# Shaping a minibinder against a Paenibacillus DUF1805 protein

The surface in question belongs to a DUF1805 domain-containing protein from Paenibacillus. It is a largely hydrophobic sheet, bordered by loops and a helical stretch carrying several charges, and a helical minibinder of 92 residues lies across it. All structures and binding outcomes here come from computation, not measurement.

Target: MMQMVPYILDNGKTVIGVEVKLPKTTLLVWMTDKGYIMCGALDVELLNRDLAERGILAGRAVGVRTLEQLMEAPLESVTTHAEQIGIHVGMSGKDALLLLS

Starting binder: MKKLSPEKLEEIAEEHLEEGLKYILKKYPDDPELKELIEFVKEMVEQAKSMEDKELKASLFELAIVILLSFFRKYGFEDDEIYKKFIKIFKQ

Co-folded model of the target and the binder:
């Protein structure tokens, strides 16, 4: 079952959280109109290699099981284009979302 | 950097995601994880259609496609013609 929840960042912008419980995986995403951060199911290598021309702004955090954890967890991997706007490995999900808002 | 328009992303999702989802179900009919993923992708597309914010709608369509492609690679579909087709269409 999919759940979508709003969250208001410190800059007043709203981001959308998505949670989907699959039989083996819980998919977790915080998204904006510019990009998103996601749990470990996101294939960052795919985005950087096969879809590089699209300029996708995204990051991934591993070991998260809730949207709250994803908001706070450090990013384990980010797209090349996300790096170009200041999003980096080790950055919290919340701080990345501020740059994506 | 050239981005697909919200209207183009919606067109891609409507024309191609359902075809790819049916293909996956036909090839792996008894995988409960893929079955639930397919229902989720359909739900995301339906939610995106109801959105008035065009940029957020586009992000949701893009996310649905990216999730599907990530799972294609996870399940070893990257040599399959349907995966190559999606990459070719979506990489524009």
């Amino acid at each position: 079952m999919m759940q979508m929840v709003p969250y208001i960042l410190d800059n007043g912008k709203t981001v959308i959280g998505v949670e989907v419980k699959l039989p083996k995986t819980t998919l977790l995403v915080w998204m904006t109109d510019k990009g998103y951060i996601m749990c470990g199911a996101l294939d960052v290598e795919l985005l950087n290699r096969d879809l590089a021309e699209r300029g996708i702004l995204a990051g991934r955090a591993v070991g998260v099981r809730t949207l709250e954890q994803l908001m706070e967890a450090p990013l384990e991997s980010v797209t090349t284009h996300a790096e170009q706007i200041g999003i980096h490995v080790g950055m919290s999900g919340k701080d990345a979302l501020l740059l994506l808002s | 950097m050239k981005k697909l328009s919200p209207e183009k992303l919606e067109e891609i999702a409507e024309e191609h995601l359902e075809e790819g989802l049916k293909y996956i179900l036909k090839k792996y009919p008894d995988d409960p994880e893929l079955k639930e993923l397919i229902e989720f992708v359909k739900e995301m597309v339906e939610q995106a259609k109801s959105m008035e914010d065009k940029e957020l709608k586009a992000s949701l369509f893009e996310l649905a496609i990216v999730i599907l492609l990530s799972f294609f690679r996870k399940y070893g579909f990257e040599d399959d013609e349907i995966y190559k087709k999606f990459i070719k269409i979506f990489k524009q």

Binder helices 2 and 3 cover the sheet and its loops, while helix 4 meets the target's helical stretch. Each round applies mutations to the running best, initially the starting binder.

## Round 1: K3E + E36G + Q47K + L60M

We first model K3E + E36G + Q47K + L60M, which appears to leave binding about the same. Binder K47 and M60 keep their predecessors' partners, target M2 and M4 for the former and M31 for the latter. G36 gives up target P23, and position 3 stays peripheral. The starting binder stands.

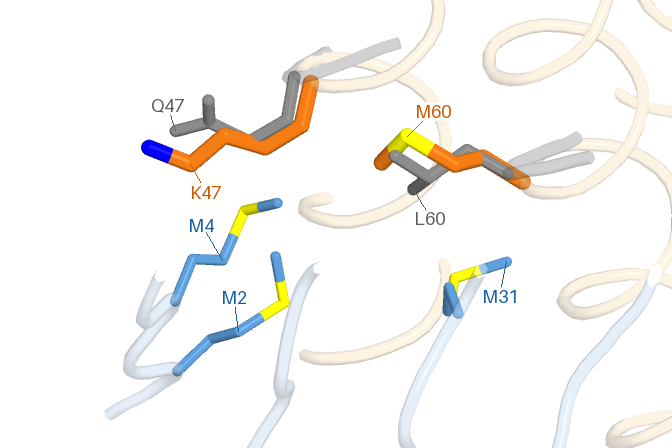
Q47K and L60M beside target M2, M4 and M31, with old side chains gray, new ones orange and target residues blue. Here and below, any dashes link polar atoms that lie close in one sampled model; only those that persist from model to model count as bonds in the text.

## Round 2: S70D + K91P

In the S70D + K91P variant, predicted recognition of the target is far poorer. Binder S70 hydrogen-bonds to the backbone of target D43; aspartate loses that bond and puts one negative charge beside another. Repulsion is a plausible cause, although P91, now against target L51 and R54, could also disturb helix 4. Both are dropped.

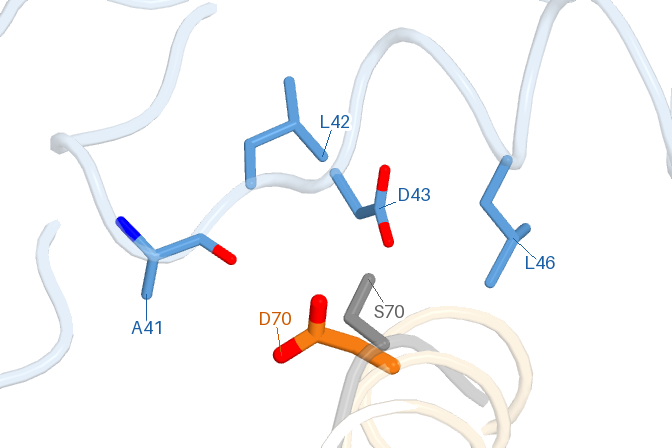
S70D with target A41, L42, D43 and L46.

## Round 3: E33D + L69Y + Y83N + I87V

The modeled interaction with E33D + L69Y + Y83N + I87V suffers badly. Binder E33 hydrogen-bonds to target T25 and the backbone of K24 and T25, whereas the shorter aspartate only rests against P23. N83 loses the tyrosine's contact with target L46 and its hydrogen bond to D50. V87 trades target L51 for L46, which Y69 also meets. The lost hydrogen bonds are likely culprits, and nothing is kept.

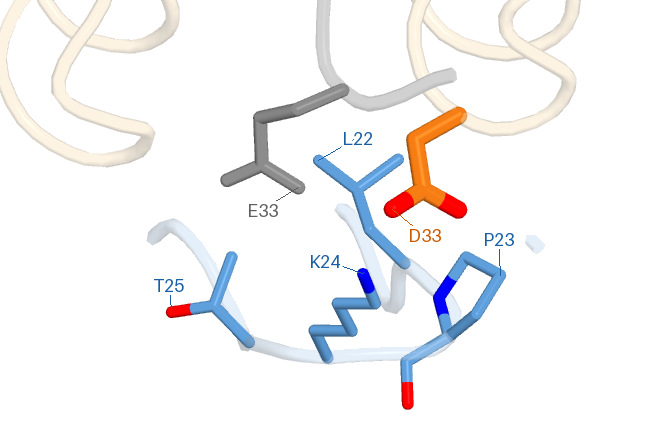
E33D with target L22, P23, K24 and T25.

## Round 4: S59Y + L63D

Predicted affinity after S59Y + L63D is sharply reduced. Binder L63 sits against target V29 and Y36; aspartate leaves them for M38, bringing a charge onto the hydrophobic sheet, which is probably costly. Y59 retains the hydrogen bond to the backbone of target D33 but loses the one to T32. The starting binder remains the running best.

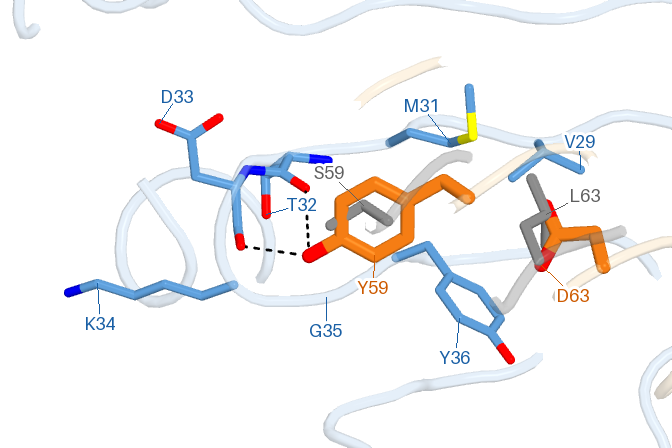
S59Y and L63D with target V29 and M31 through Y36.

## Round 5: F40M + M44H + E55Q + E62L

The prediction for F40M + M44H + E55Q + E62L is much poorer binding, with no reliable placement of the binder. We can only consider what is removed: binder F40 against target M2, V20 and L27, M44 against M2, E55 against D33, and E62's salt bridge to R54 and hydrogen bond to Y36. Losing an aromatic ring and a charge pair together may be too much. The set is discarded.

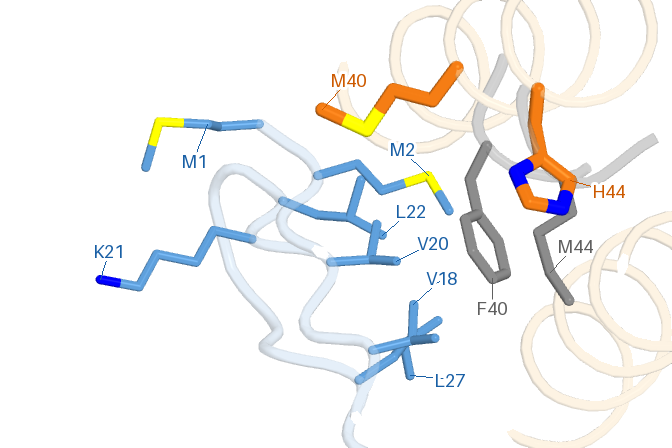
F40M and M44H with target M1, M2, V18, V20, K21, L22 and L27.

## Round 6: E55K + S59K

The E55K + S59K variant shows better predicted binding. Both sites in helix 3 face target D33. K55 keeps that contact while replacing a negative charge with a positive one. K59 gives up serine's backbone hydrogen bonds but stretches along target M31 and D33 through Y36. Better charge complementarity could explain the gain, though no salt bridge appears. The pair becomes the running best.

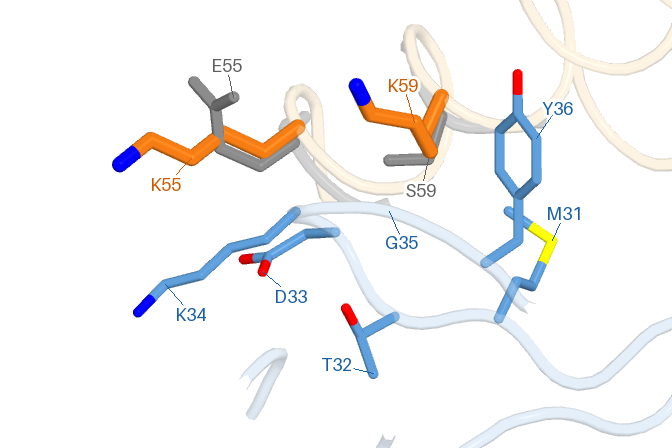
S59K and E55K with target M31 through Y36.

## Round 7: P32K + E33Y + L60I + S70A

Modeled next is P32K + E33Y + L60I + S70A, which appears to impair binding. Binder Y33 touches target T25 without the glutamate's hydrogen bonds, K32 lets go of P23, and I60 only grazes M31. A70 touches target D43 but cannot offer serine's hydrogen bond. As in round 3, losing E33 accompanies a decline, though other changes share suspicion. None is retained.

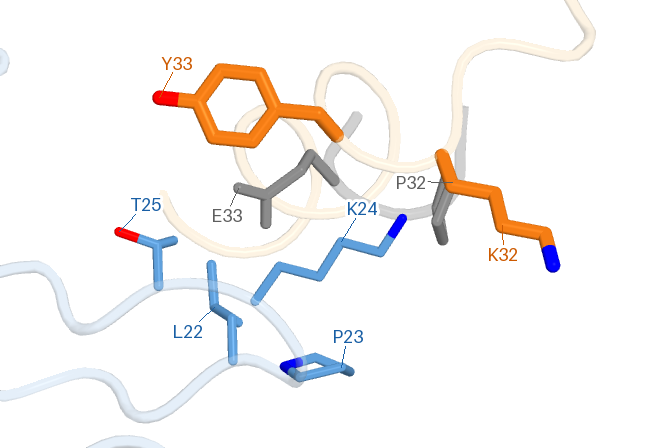
E33Y and P32K with target L22, P23, K24 and T25.

## Round 8: L4K + M44F + Q47K + S70I

With L4K + M44F + Q47K + S70I, computed recognition improves over the running best. Binder I70 exchanges a hydrogen bond for packing against target L42 and D43, and neighboring L69 gains L51. F44 reaches target V18 as well as M2. K47 keeps its partners and K4 remains marginal. Added nonpolar contact seems to outweigh the losses, including binder E62's hydrogen bond to target Y36. All four are carried forward.

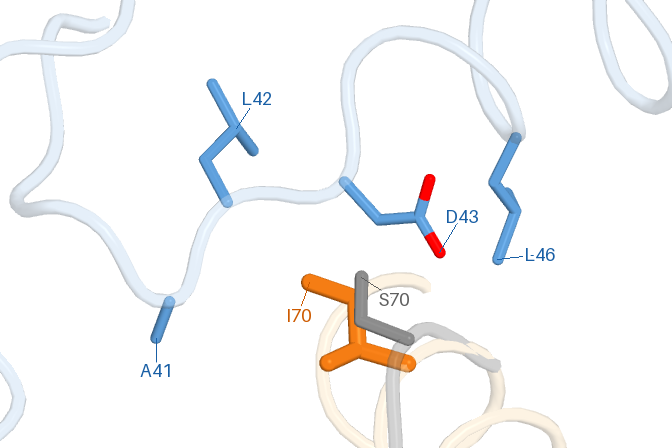
S70I with target A41, L42, D43 and L46.

## Round 9: E36A + L60M

The predicted interaction with E36A + L60M is essentially unaffected. Binder A36 still meets target P23, suggesting that the carboxylate adds little. M60 reaches target M4 in addition to M31, without evident benefit. The round 8 design stays.

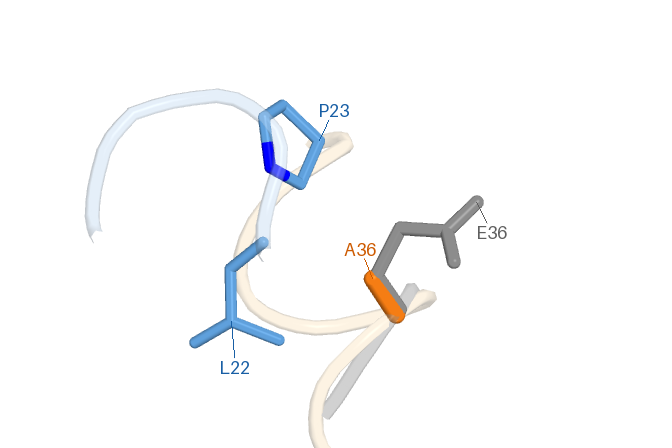
E36A with target L22 and P23.

## Round 10: E43L + K59A

Expected affinity after E43L + K59A is about unchanged. Binder L43 only brushes target M2, and A59 keeps just D33 from the lysine's broad footprint. That footprint thus looks dispensable, hinting that E55K mattered in round 6, although it is never tested alone. Neither mutation is adopted.

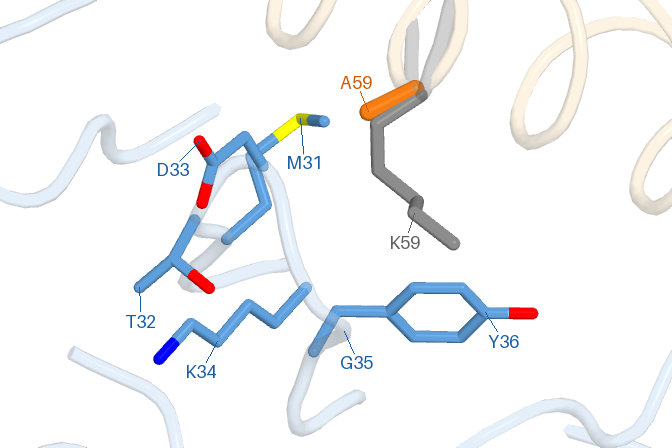
K59A with target M31 through Y36.

## Round 11: E43K + L63F

For E43K + L63F, the model leaves binding about level. Binder F63 retains target V29 and Y36 and adds M31 and M38, while K43 draws back from M2. The sheet seems to accommodate a larger hydrophobic residue without rewarding it. The running best holds.

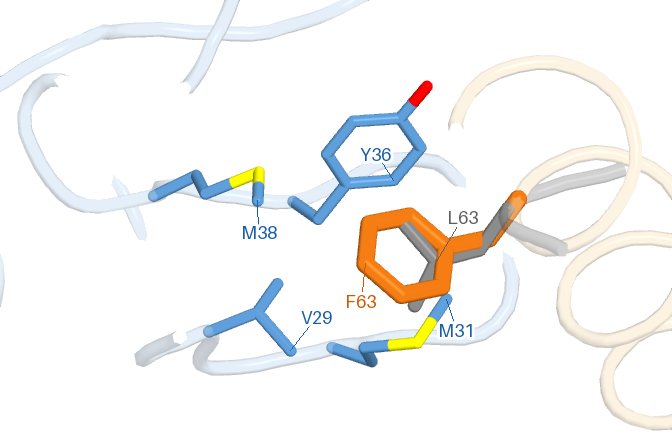
L63F with target V29, M31, Y36 and M38.

## Round 12: K3E + E15N

The K3E + E15N variant shows roughly unchanged predicted binding. Binder position 3 loses a faint contact with target R54, and position 15, in helix 1, has no lasting partner either way. Both lie outside the main interface, and neither change is kept.

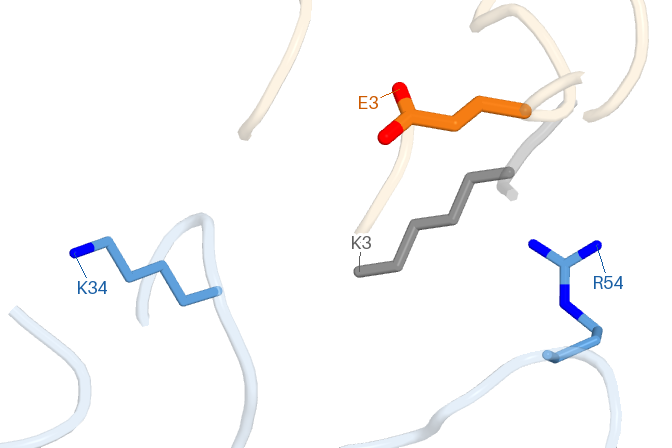
K3E with target K34 and R54.

## Round 13: E36Q + F44L + K59Q + I70A

Here we model E36Q + F44L + K59Q + I70A, and it appears to weaken binding. Binder A70 hardly reaches the target, and L69 loses target L51. L44 gives up target V18. Q59 covers less of the loop but hydrogen-bonds to the backbone of target T32, while Q36 keeps P23. Since positions 36 and 59 tolerate alanine, the lost bulk at 70 or 44 is the likelier cause. The set is dropped.

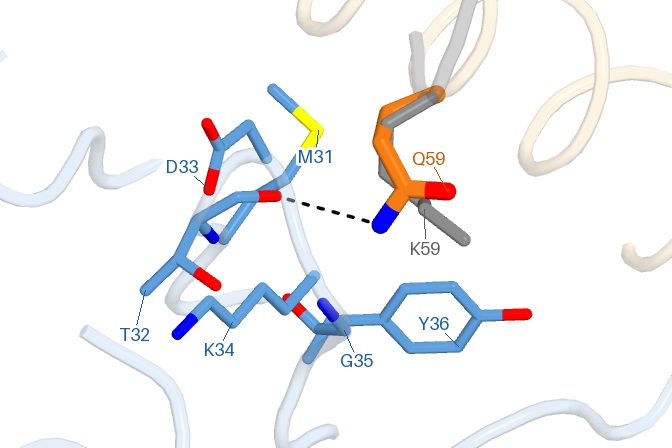
K59Q with target M31 through Y36.

## Round 14: E36V + L69M

In the E36V + L69M variant, predicted recognition about equals that of the running best. Binder V36 adds target L22 to P23, while M69 keeps L46 but loses L51. Binder E33 also sheds its hydrogen bond to the backbone of target T25, so that particular bond seems expendable. We keep the round 8 design.

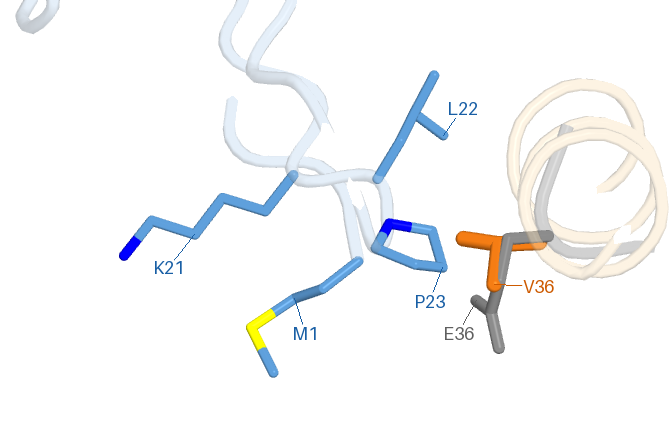
E36V with target M1, K21, L22 and P23.

## Round 15: K4W + K47A + L56T + Q92W

The computed interaction with K4W + K47A + L56T + Q92W is largely unaffected. Binder A47 withdraws from target M2 and M4, T56 loosens from I16 and D33, and W4 stays marginal. W92 gains target E53 and a backbone hydrogen bond to R54, while binder F90 loses its packing there. Gains and losses may cancel, and nothing is carried forward.

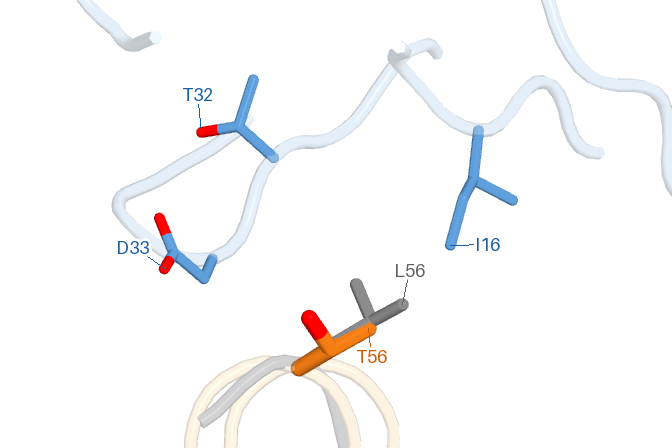
L56T with target I16, T32 and D33.

## Round 16: F44L + L60M

Predicted affinity after F44L + L60M is about the same. Binder L44 loses target V18, but F40 picks up V18 and L27, and M60 adds M4. Leucine's acceptability here points toward I70A as the liability in round 13, though these extra contacts could be compensating. The running best is unchanged.

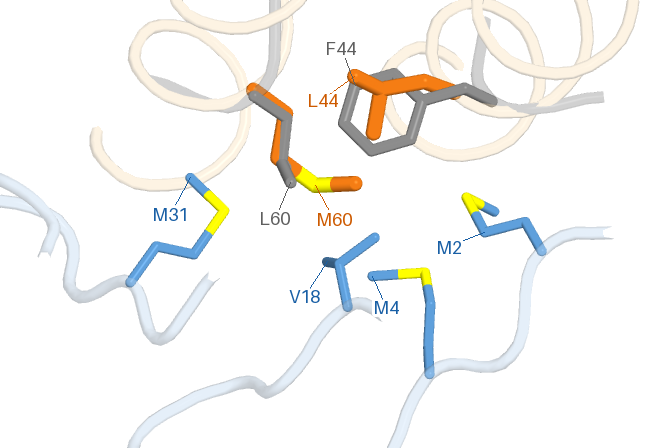
L60M and F44L with target M2, M4, V18 and M31.

## What the predictions favor

The overall best is the round 8 design, L4K + M44F + Q47K + E55K + S59K + S70I relative to the start. It is predicted to bind far better, with a confidently modeled interface.

Final binder: MKKKSPEKLEEIAEEHLEEGLKYILKKYPDDPELKELIEFVKEFVEKAKSMEDKKLKAKLFELAIVILLIFFRKYGFEDDEIYKKFIKIFKQ

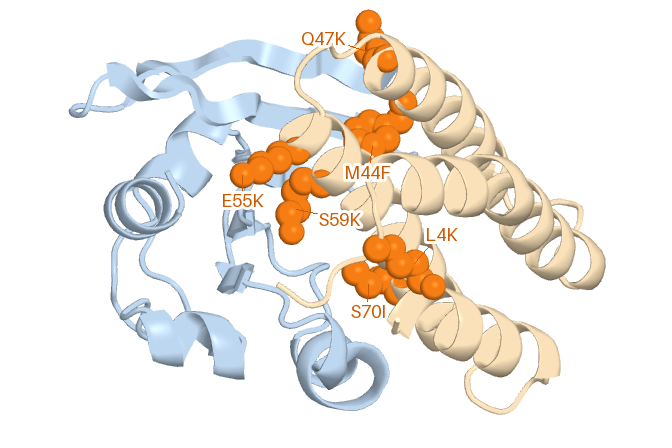
The final complex, with the target pale blue, the binder pale orange and side chains that differ from the start as orange spheres.

Over the target's sheet, the predictions favor hydrophobic binder residues: F40, phenylalanine or leucine at 44, leucine or methionine at 60, and leucine or phenylalanine at 63. Isoleucine is favored at binder position 70, against target L42 and D43, as is lysine at 55, facing target D33. Positions 36, 43 and 47 seem permissive, and 59 accepts lysine or alanine.

Around the rim, the favored designs retain binder E33 against the target's K24–T25 loop, E62 paired with target R54, R73 with target D43 and E45, and Y83 with target D50. The models argue against aspartate at binder positions 63 and 70, and against stripping away the hydrogen bonding of E33 or Y83. Because mutations always arrive in groups, each preference remains an inference.